Client: The target is a methyltransferase domain-containing protein from Suessiales: MLPRRLVLCGRTREYRRAAAELPLKLGSRVLEVGCHEGLTTALLSERFGPAHVLGVDRSAAAVSAARTRFPGLSFDVLDVNMPGGIQSRLQALSLLCRGPGPETEDNGFRACFLDLGGDAKLSAVLQAVAELRQLPGLELLVVKSEALLRLRRDSALVASSFSTAPSTKSQTRPMLREQLLVRTQIRWSAAHEVVE

The starting nanobody, numbered sequentially like the target, is: QVQLQESGGGLVQPGGSLRLSCAASGRLFRVLGSSWFRQAPGKEREFVATAYVRTGATFYADSVQGRFTVSRDNAKNTVYLQMNSLKPEDTAVYYCAIMDVLPDGRFKEYWGQGTQVTVSS

Predicted starting complex, target first:
């Protein structure tokens, strides 16, 4: 299983900049969940080709608007948080969106961009992240969520080298408080804000 | 202020040809694509053709596929619609639209004033 990279963006500008600029293998199939009226899906399609990009949204009206605004690009109605999960539907949709030519074993979405909207509850965002991280072959998940970004910013990471042998200095009180902190599994790389 | 101006419309007999142009004035930052729409009297505006800048991909409404060709002159930010084998059903006001991507990542859609195409014997 490839380590999954999770990239967090707070605002639309950073999210769309990630769509335009983050390093991804050319020819990757890309999913946008929460495509709204299709603007970011169009940027992704410009970069990766219309046949390699699918935008989905739970709103049929948003999908209809996206199809009207961006003729020839691929959009479909899907609620990422639907009961029963989405993996079989997305696998089928991934096959329909592949480009022409011989198909190899690598026919899933390699990257996903998630934007449930600025007022989305953190619980809905986390549910979607959990579902999307289970997609086979996914290497990158880019998430636009101010709520999730705030959670990360307000979090502390307790170092894995937390000492079991106390030093001779006055560290009893701070060390006891640090021992009570919940260690997160979220890590950020300098290049890609990697979360495993 | 970006302004779009269509030209090349007019009266033509069935089977004839016209070439529409749409020229942009003002500052555009990064044009994603250009589209043609049309509106016949008493009908809703409908899609005709789109050209995307970076991929060069073009898409057409079924009703015009094979008869119309959309193209762009990217240096001039001008989009063209070559209309061949015109039919009376093609009679409409033709509008161009351009989607520009602003430096801050926002999108801005610009529309022209329209040019009349009339196909009549």
């Amino acid at each position: 299983m490839l380590p999954r990279r999770l990239v967090l963006c707070g605002r639309t500008r950073e999210y769309r900049r990630a769509a335009a600029e983050l390093p991804l293998k050319l020819g990757s199939r890309v999913l946008e969940v929460g495509c709204h009226e299709g603007l970011t899906t169009a940027l992704l399609s410009e970069r990766f080709g219309p046949a390699h990009v699918l935008g989905v949204d739970r709103s049929a009206a948003a999908v209809s608007a996206a199809r009207t605004r961006f003729p020839g690009l691929s959009f479909d109605v899907l609620d990422v948080n639907m009961p029963g999960g989405i993996q079989s539907r997305l696998q089928a949709l991934s096959l329909l969106c592949r480009g022409p030519g011989p198909e190899t074993e690598d026919n899933g979405f390699r990257a996903c961009f998630l934007d449930l909207g600025g007022d989305a509850k953190l619980s809905a965002v986390l549910q979607a992240v959990a579902e999307l991280r289970q997609l086979p072959g996914l290497e990158l998940l880019v998430v636009k969520s101010e709520a999730l970004l705030r959670l990360r910013r307000d979090s502390a990471l307790v170092a894995s080298s937390f000492s079991t042998a106390p030093s001779t200095k006055s560290q009893t009180r701070p060390m006891l408080r640090e021992q009570l902190l919940v260690r997160t599994q979220i890590r950020w790389s300098a290049a890609h804000e990697v979360v495993e | 202020q970006v302004q779009l101006q269509e030209s090349g419309g007019g009266l033509v007999q069935p089977g004839g040809s016209l070439r529409l142009s749409c020229a942009a004035s003002g500052r555009l930052f990064r044009v994603l694509g250009s589209s043609w729409f049309r509106q016949a009297p008493g009908k809703e505006r409908e899609f005709v053709a789109t050209a995307y800048v970076r991929t060069g991909a073009t898409f057409y409404a079924d009703s015009v596929q094979g008869r119309f060709t959309v193209s762009r002159d990217n240096a001039k930010n001008t989009v063209y619609l070559q209309m061949n084998s015109l039919k009376p059903e093609d009679t409409a006001v033709y509008y161009c639209a351009i989607m520009d991507v602003l430096p801050d990542g926002r999108f801005k859609e610009y529309w022209g004033q329209g040019t009349q195409v009339t196909v009549s014997s």

Consultant: All structures and binding outcomes here are computed predictions, not measurements.

Client: In the first round, is the R106E+E109D variant predicted to bind more strongly?

Consultant: Yes, it is predicted to bind far more strongly, and it becomes the running best. In the binder's CDR3, E109 only grazes target R69, whereas the shorter D109 forms a salt bridge with it. Position 106 has little contact with target R16 before or after, and binder V101 gains packing against target L43. Acidic side chains plausibly suit these arginines, but neither mutation can take the credit alone.

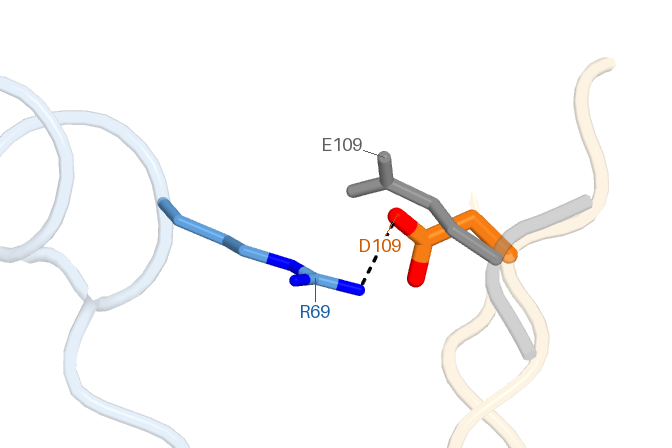
E109D beside target R69, with the old side chain gray, the new one orange and target residues blue. Throughout, dashed lines are the polar contacts of just the one model drawn; only those that persist from model to model count as bonds in the text.

Client: How does E106R+D109N affect affinity?

Consultant: Predicted affinity drops sharply, and the variant cannot be placed reliably on the target. The pair returns a positive charge near target R16 and removes the charge that pairs with target R69. Either could be responsible.

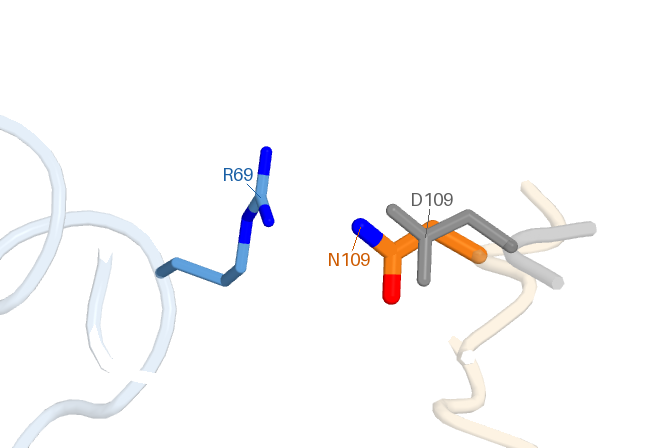
D109N beside target R69.

Client: Is A57R an upgrade over the running best?

Consultant: No, it is a large predicted downgrade. A57 in CDR2 just brushes target P50, and with arginine no dependable binding mode emerges. A long, charged side chain may not fit, though so slight a contact explains little.

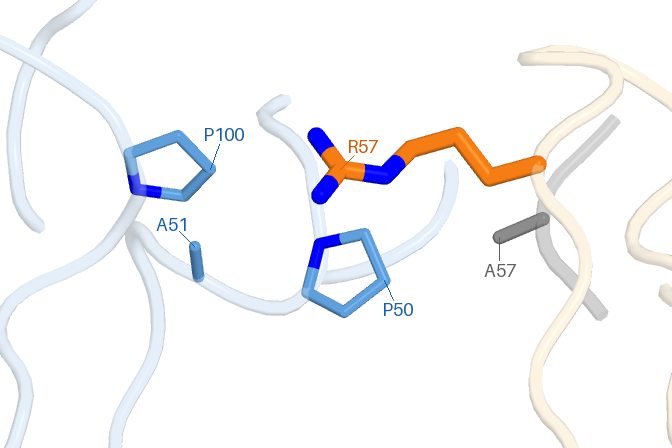
A57R with target P50, A51 and P100.

Client: Characterise the effect of T50S on binding.

Consultant: Unfavourable: modelled binding suffers. The binder's T50, in CDR2, hardly meets target P71, while serine hydrogen-bonds to that proline's backbone. The contacts therefore don't explain the loss. Perhaps threonine's methyl group helps shape the binder's surface.

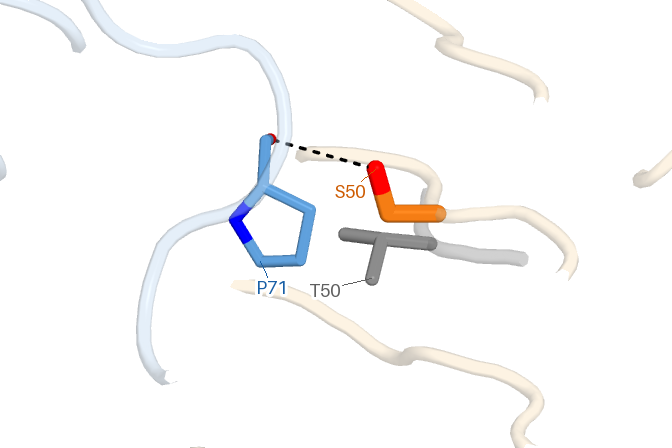
T50S beside target P71.

Client: What is your verdict on Y52E+F59Y: a help, a hindrance or neither?

Consultant: A major predicted hindrance, leaving no trustworthy arrangement of the complex. In the running best's CDR2, Y52 hydrogen-bonds to the backbone of target P71 and rests against target L73, while F59 covers target P50, P71 and G72. Trading a ring for a charge probably suits this largely nonpolar patch poorly, although the added hydroxyl at 59 could also matter.

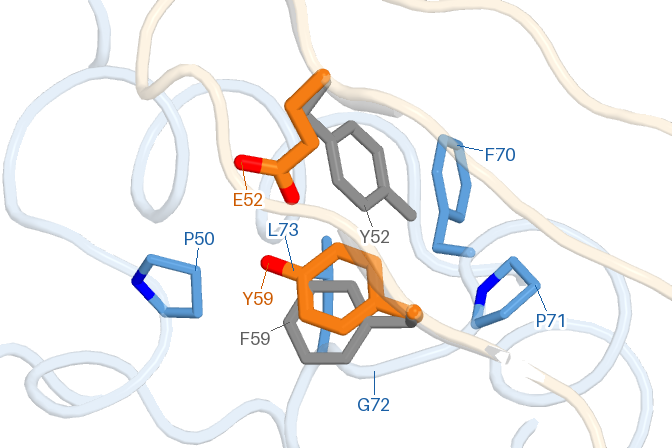
Y52E+F59Y laid onto the earlier design's pose, with target P50, F70, P71, G72 and L73.

Client: Does A57L+F107Q give the target a stronger partner?

Consultant: No, a much weaker one is predicted, and its placement is uncertain. F107 in CDR3 lies against target R16, L39 and L43, and polar glutamine is probably a poor match for the leucines. However, the binder's small A57 is enlarged again, so the blame cannot be assigned.

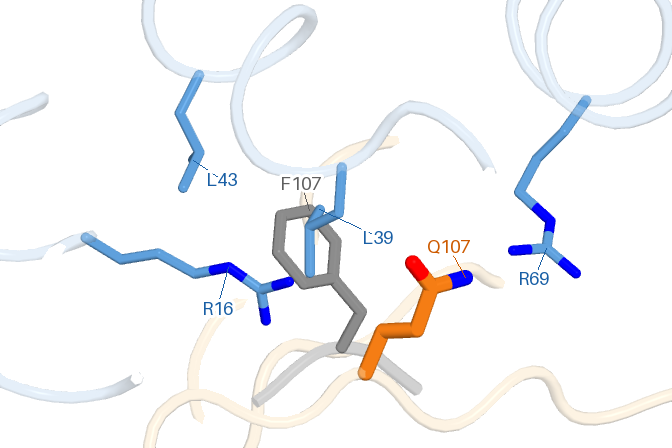
F107Q with target R16, L39, L43 and R69.

Client: Is the R54F variant expected to bind more strongly?

Consultant: No, it is expected to bind far more weakly. R54 in CDR2 leans on target E46, and phenylalanine reaches target S45 and P50 as well. Yet binder T55 loses its contact with target E46, and binder F59 loses target P50. The ring may displace its neighbours, and it removes a positive charge near an acidic residue.

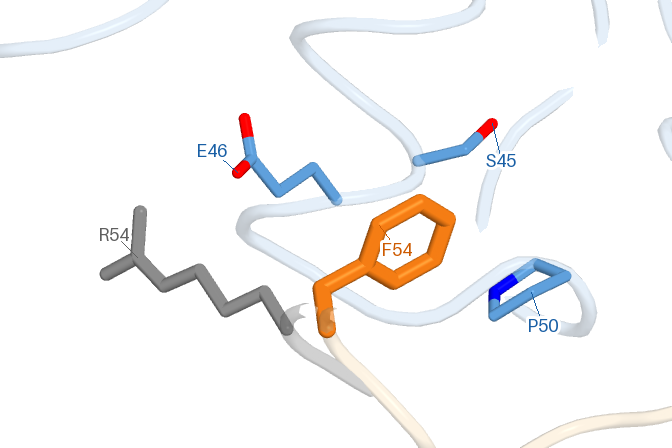
R54F with target S45, E46 and P50.

Client: Evaluate the effect of L32R on affinity.

Consultant: Computed affinity falls steeply, with no convincing bound structure. L32 in CDR1 sits against target E46 and F70. Arginine might seem a natural partner for the glutamate, but this spot apparently needs hydrophobic packing more than an opposite charge.

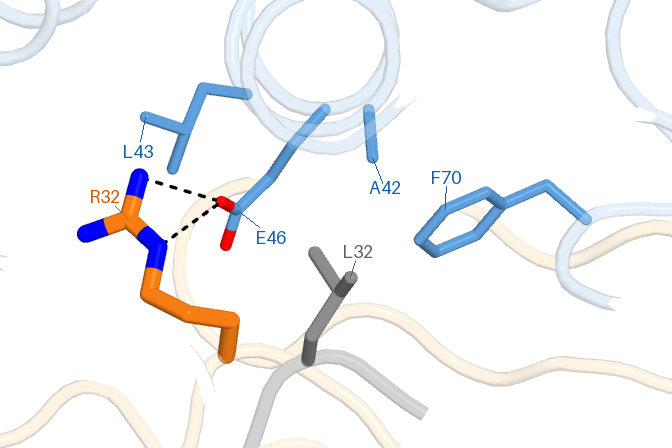
L32R with target A42, L43, E46 and F70.

Client: Is L32F an upgrade over the running best?

Consultant: Yes, it is a predicted upgrade and becomes the running best. Phenylalanine keeps the contacts with target E46 and F70 and adds A42, suggesting that a larger hydrophobic group fills the space better. Elsewhere, binder T50 settles against target P71, and binder E106 forms a salt bridge with target R16. Binder V101 and F107 lose their contacts with target L43 and R16, respectively.

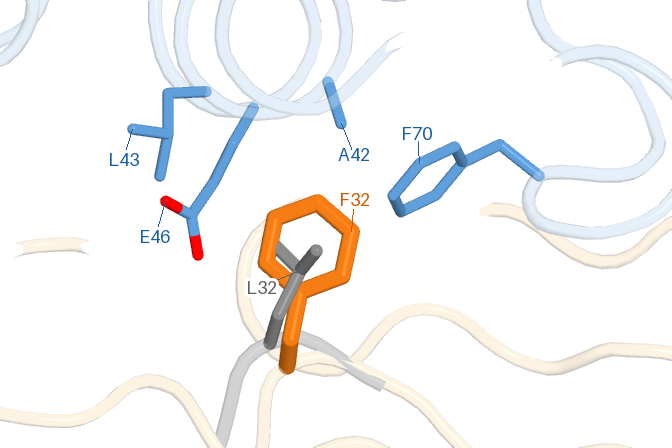
L32F with target A42, L43, E46 and F70.

Client: How would you characterise D104E?

Consultant: Neutral: predicted binding is essentially unaltered, so D104 stays. This CDR3 aspartate scarcely reaches target R13, while the longer glutamate packs against it and makes a salt bridge. The cost of desolvating and ordering two flexible side chains may cancel the gain.

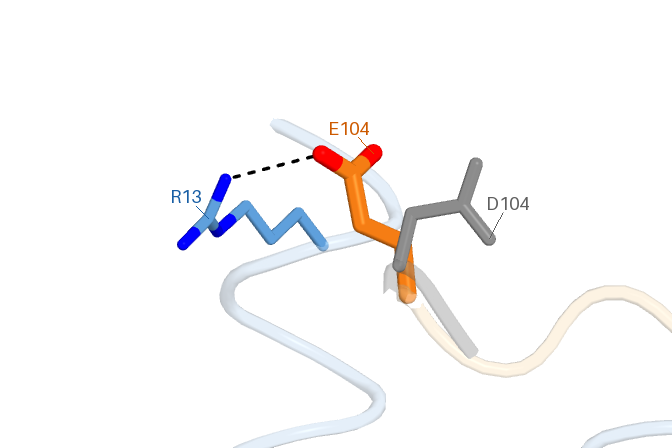
D104E beside target R13.

Client: Is T50E a help, a hindrance or neither?

Consultant: A severe hindrance in the prediction, with no reliable fit to the target. The binder's T50 now rests on target P71, and glutamate would probably bury an unpaired charge there. Together with the serine round, this suggests that threonine's size and partly nonpolar surface matter.

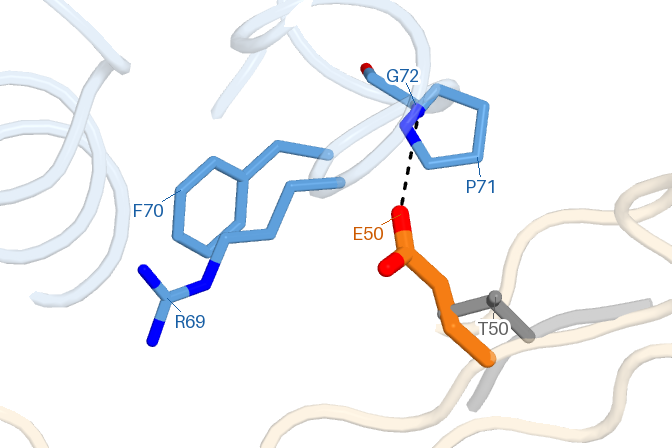
T50E with target R69, F70, P71 and G72.

Client: Does F32Y+E106D make a stronger partner than the running best?

Consultant: No, a roughly equivalent one is predicted, and the pair is not kept. Y32 retains the packing against target A42, E46 and F70 and adds a hydrogen bond to the A42 backbone. D106 preserves the salt bridge with target R16. Both conservative mutations seem tolerated, at least together.

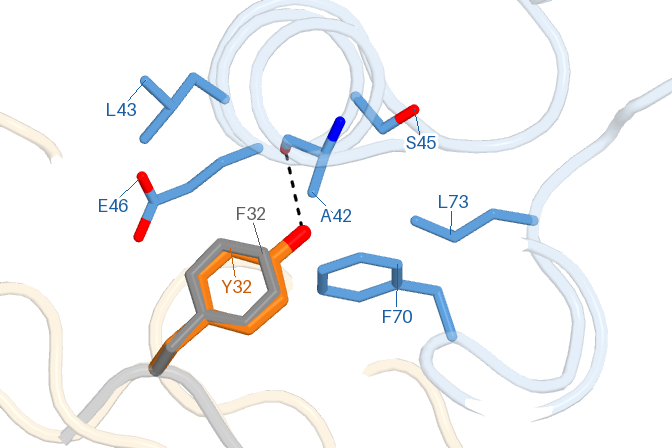
F32Y with target A42, L43, S45, E46, F70 and L73.

Client: Is the R54K variant predicted to bind more strongly?

Consultant: No, its predicted binding is comparable, so R54 stays. Lysine lies against target E46 just as arginine does. Given the phenylalanine result, this position seems to prefer a flexible, positive side chain.

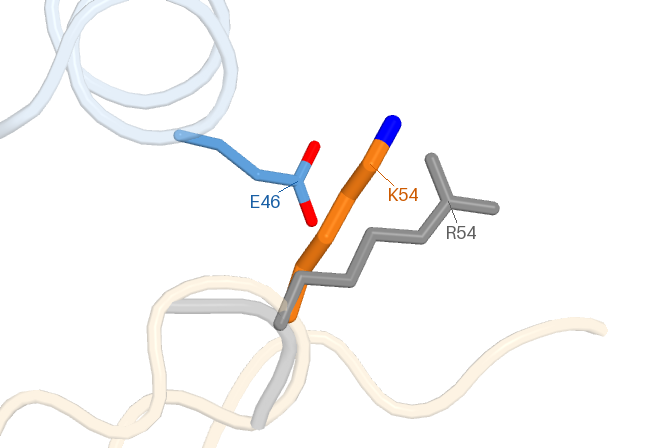
R54K beside target E46.

Client: What does M99R+G105Y do to affinity?

Consultant: It has no discernible effect on predicted affinity, and neither CDR3 mutation is carried forward. Y105 keeps glycine's backbone hydrogen bond to target R16, adds packing with target R16, R17, A20 and L43, and hydrogen-bonds to target E21. R99 keeps methionine's contact with target F70 and hydrogen-bonds to the backbone of target R69. It also brings a positive charge close to that arginine, whose salbridge partner, binder D109, no longer pairs with it. Gains and losses may cancel.

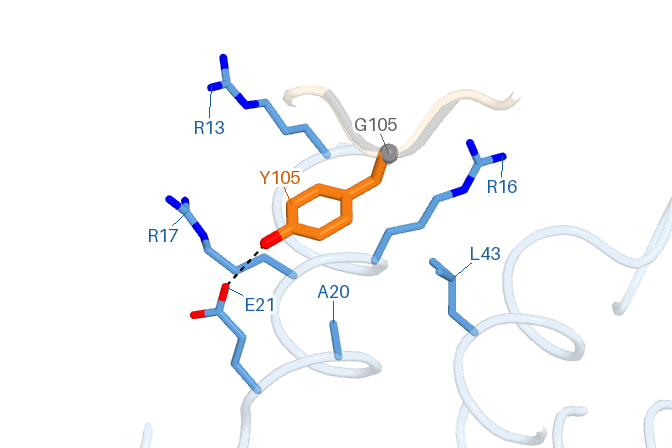
G105Y with target R13, R16, R17, A20, E21 and L43.

Client: Is Y52F an upgrade over the running best?

Consultant: No, it is a large predicted downgrade. Without the hydroxyl, the binder's residue 52 loses its hydrogen bond to the backbone of target P71 and only skims that proline. Its packing with target L73 disappears, as does that of binder T55 with target E46. The hydroxyl probably anchors this part of CDR2.

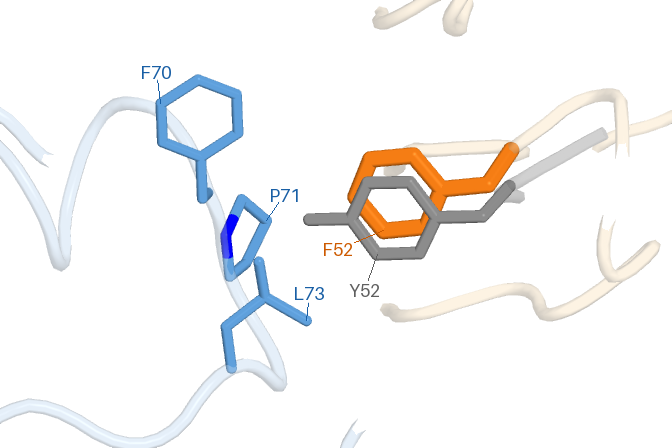
Y52F with target F70, P71 and L73.

Client: Which design is best overall?

Consultant: The one carrying L32F+R106E+E109D, predicted to bind far better than the start, with a confidently modelled interface: QVQLQESGGGLVQPGGSLRLSCAASGRLFRVFGSSWFRQAPGKEREFVATAYVRTGATFYADSVQGRFTVSRDNAKNTVYLQMNSLKPEDTAVYYCAIMDVLPDGEFKDYWGQGTQVTVSS

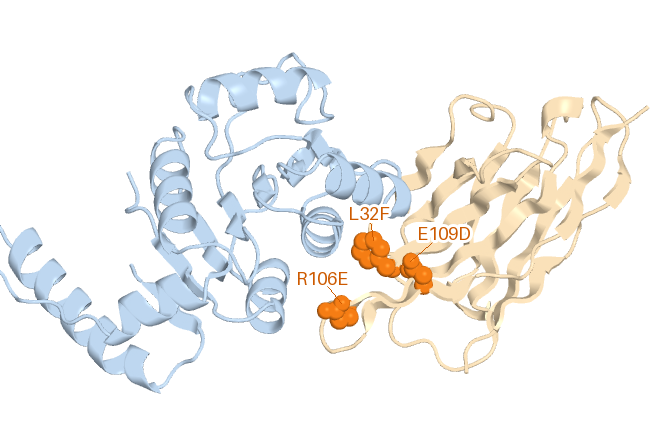
The whole final complex, with the target pale blue, the binder pale orange and the side chains of L32F+R106E+E109D as orange spheres.

Client: What does this target want from a binder?

Consultant: The predictions favor nonpolar packing flanked by complementary charges. In CDR1, that means an aromatic ring at 32 against target A42, E46 and F70, with binder R30 forming a salt bridge to target E46. In CDR3, they favor acidic residues at 106 and 109 facing target R16 and R69, while retaining binder F107 against target L39, L43 and F70.

Around the target's P71 loop, they favor tyrosine at binder position 52 and threonine at 50, with the binder's F47 and F59 supplying further packing. Position 54 does well with arginine or lysine beside target E46.

They argue against arginine at 32 or 57, glutamate or serine at 50, phenylalanine at 54, and removing the Y52 hydroxyl. Extra contacts alone do not assure better predicted binding, especially when existing ones are lost in exchange.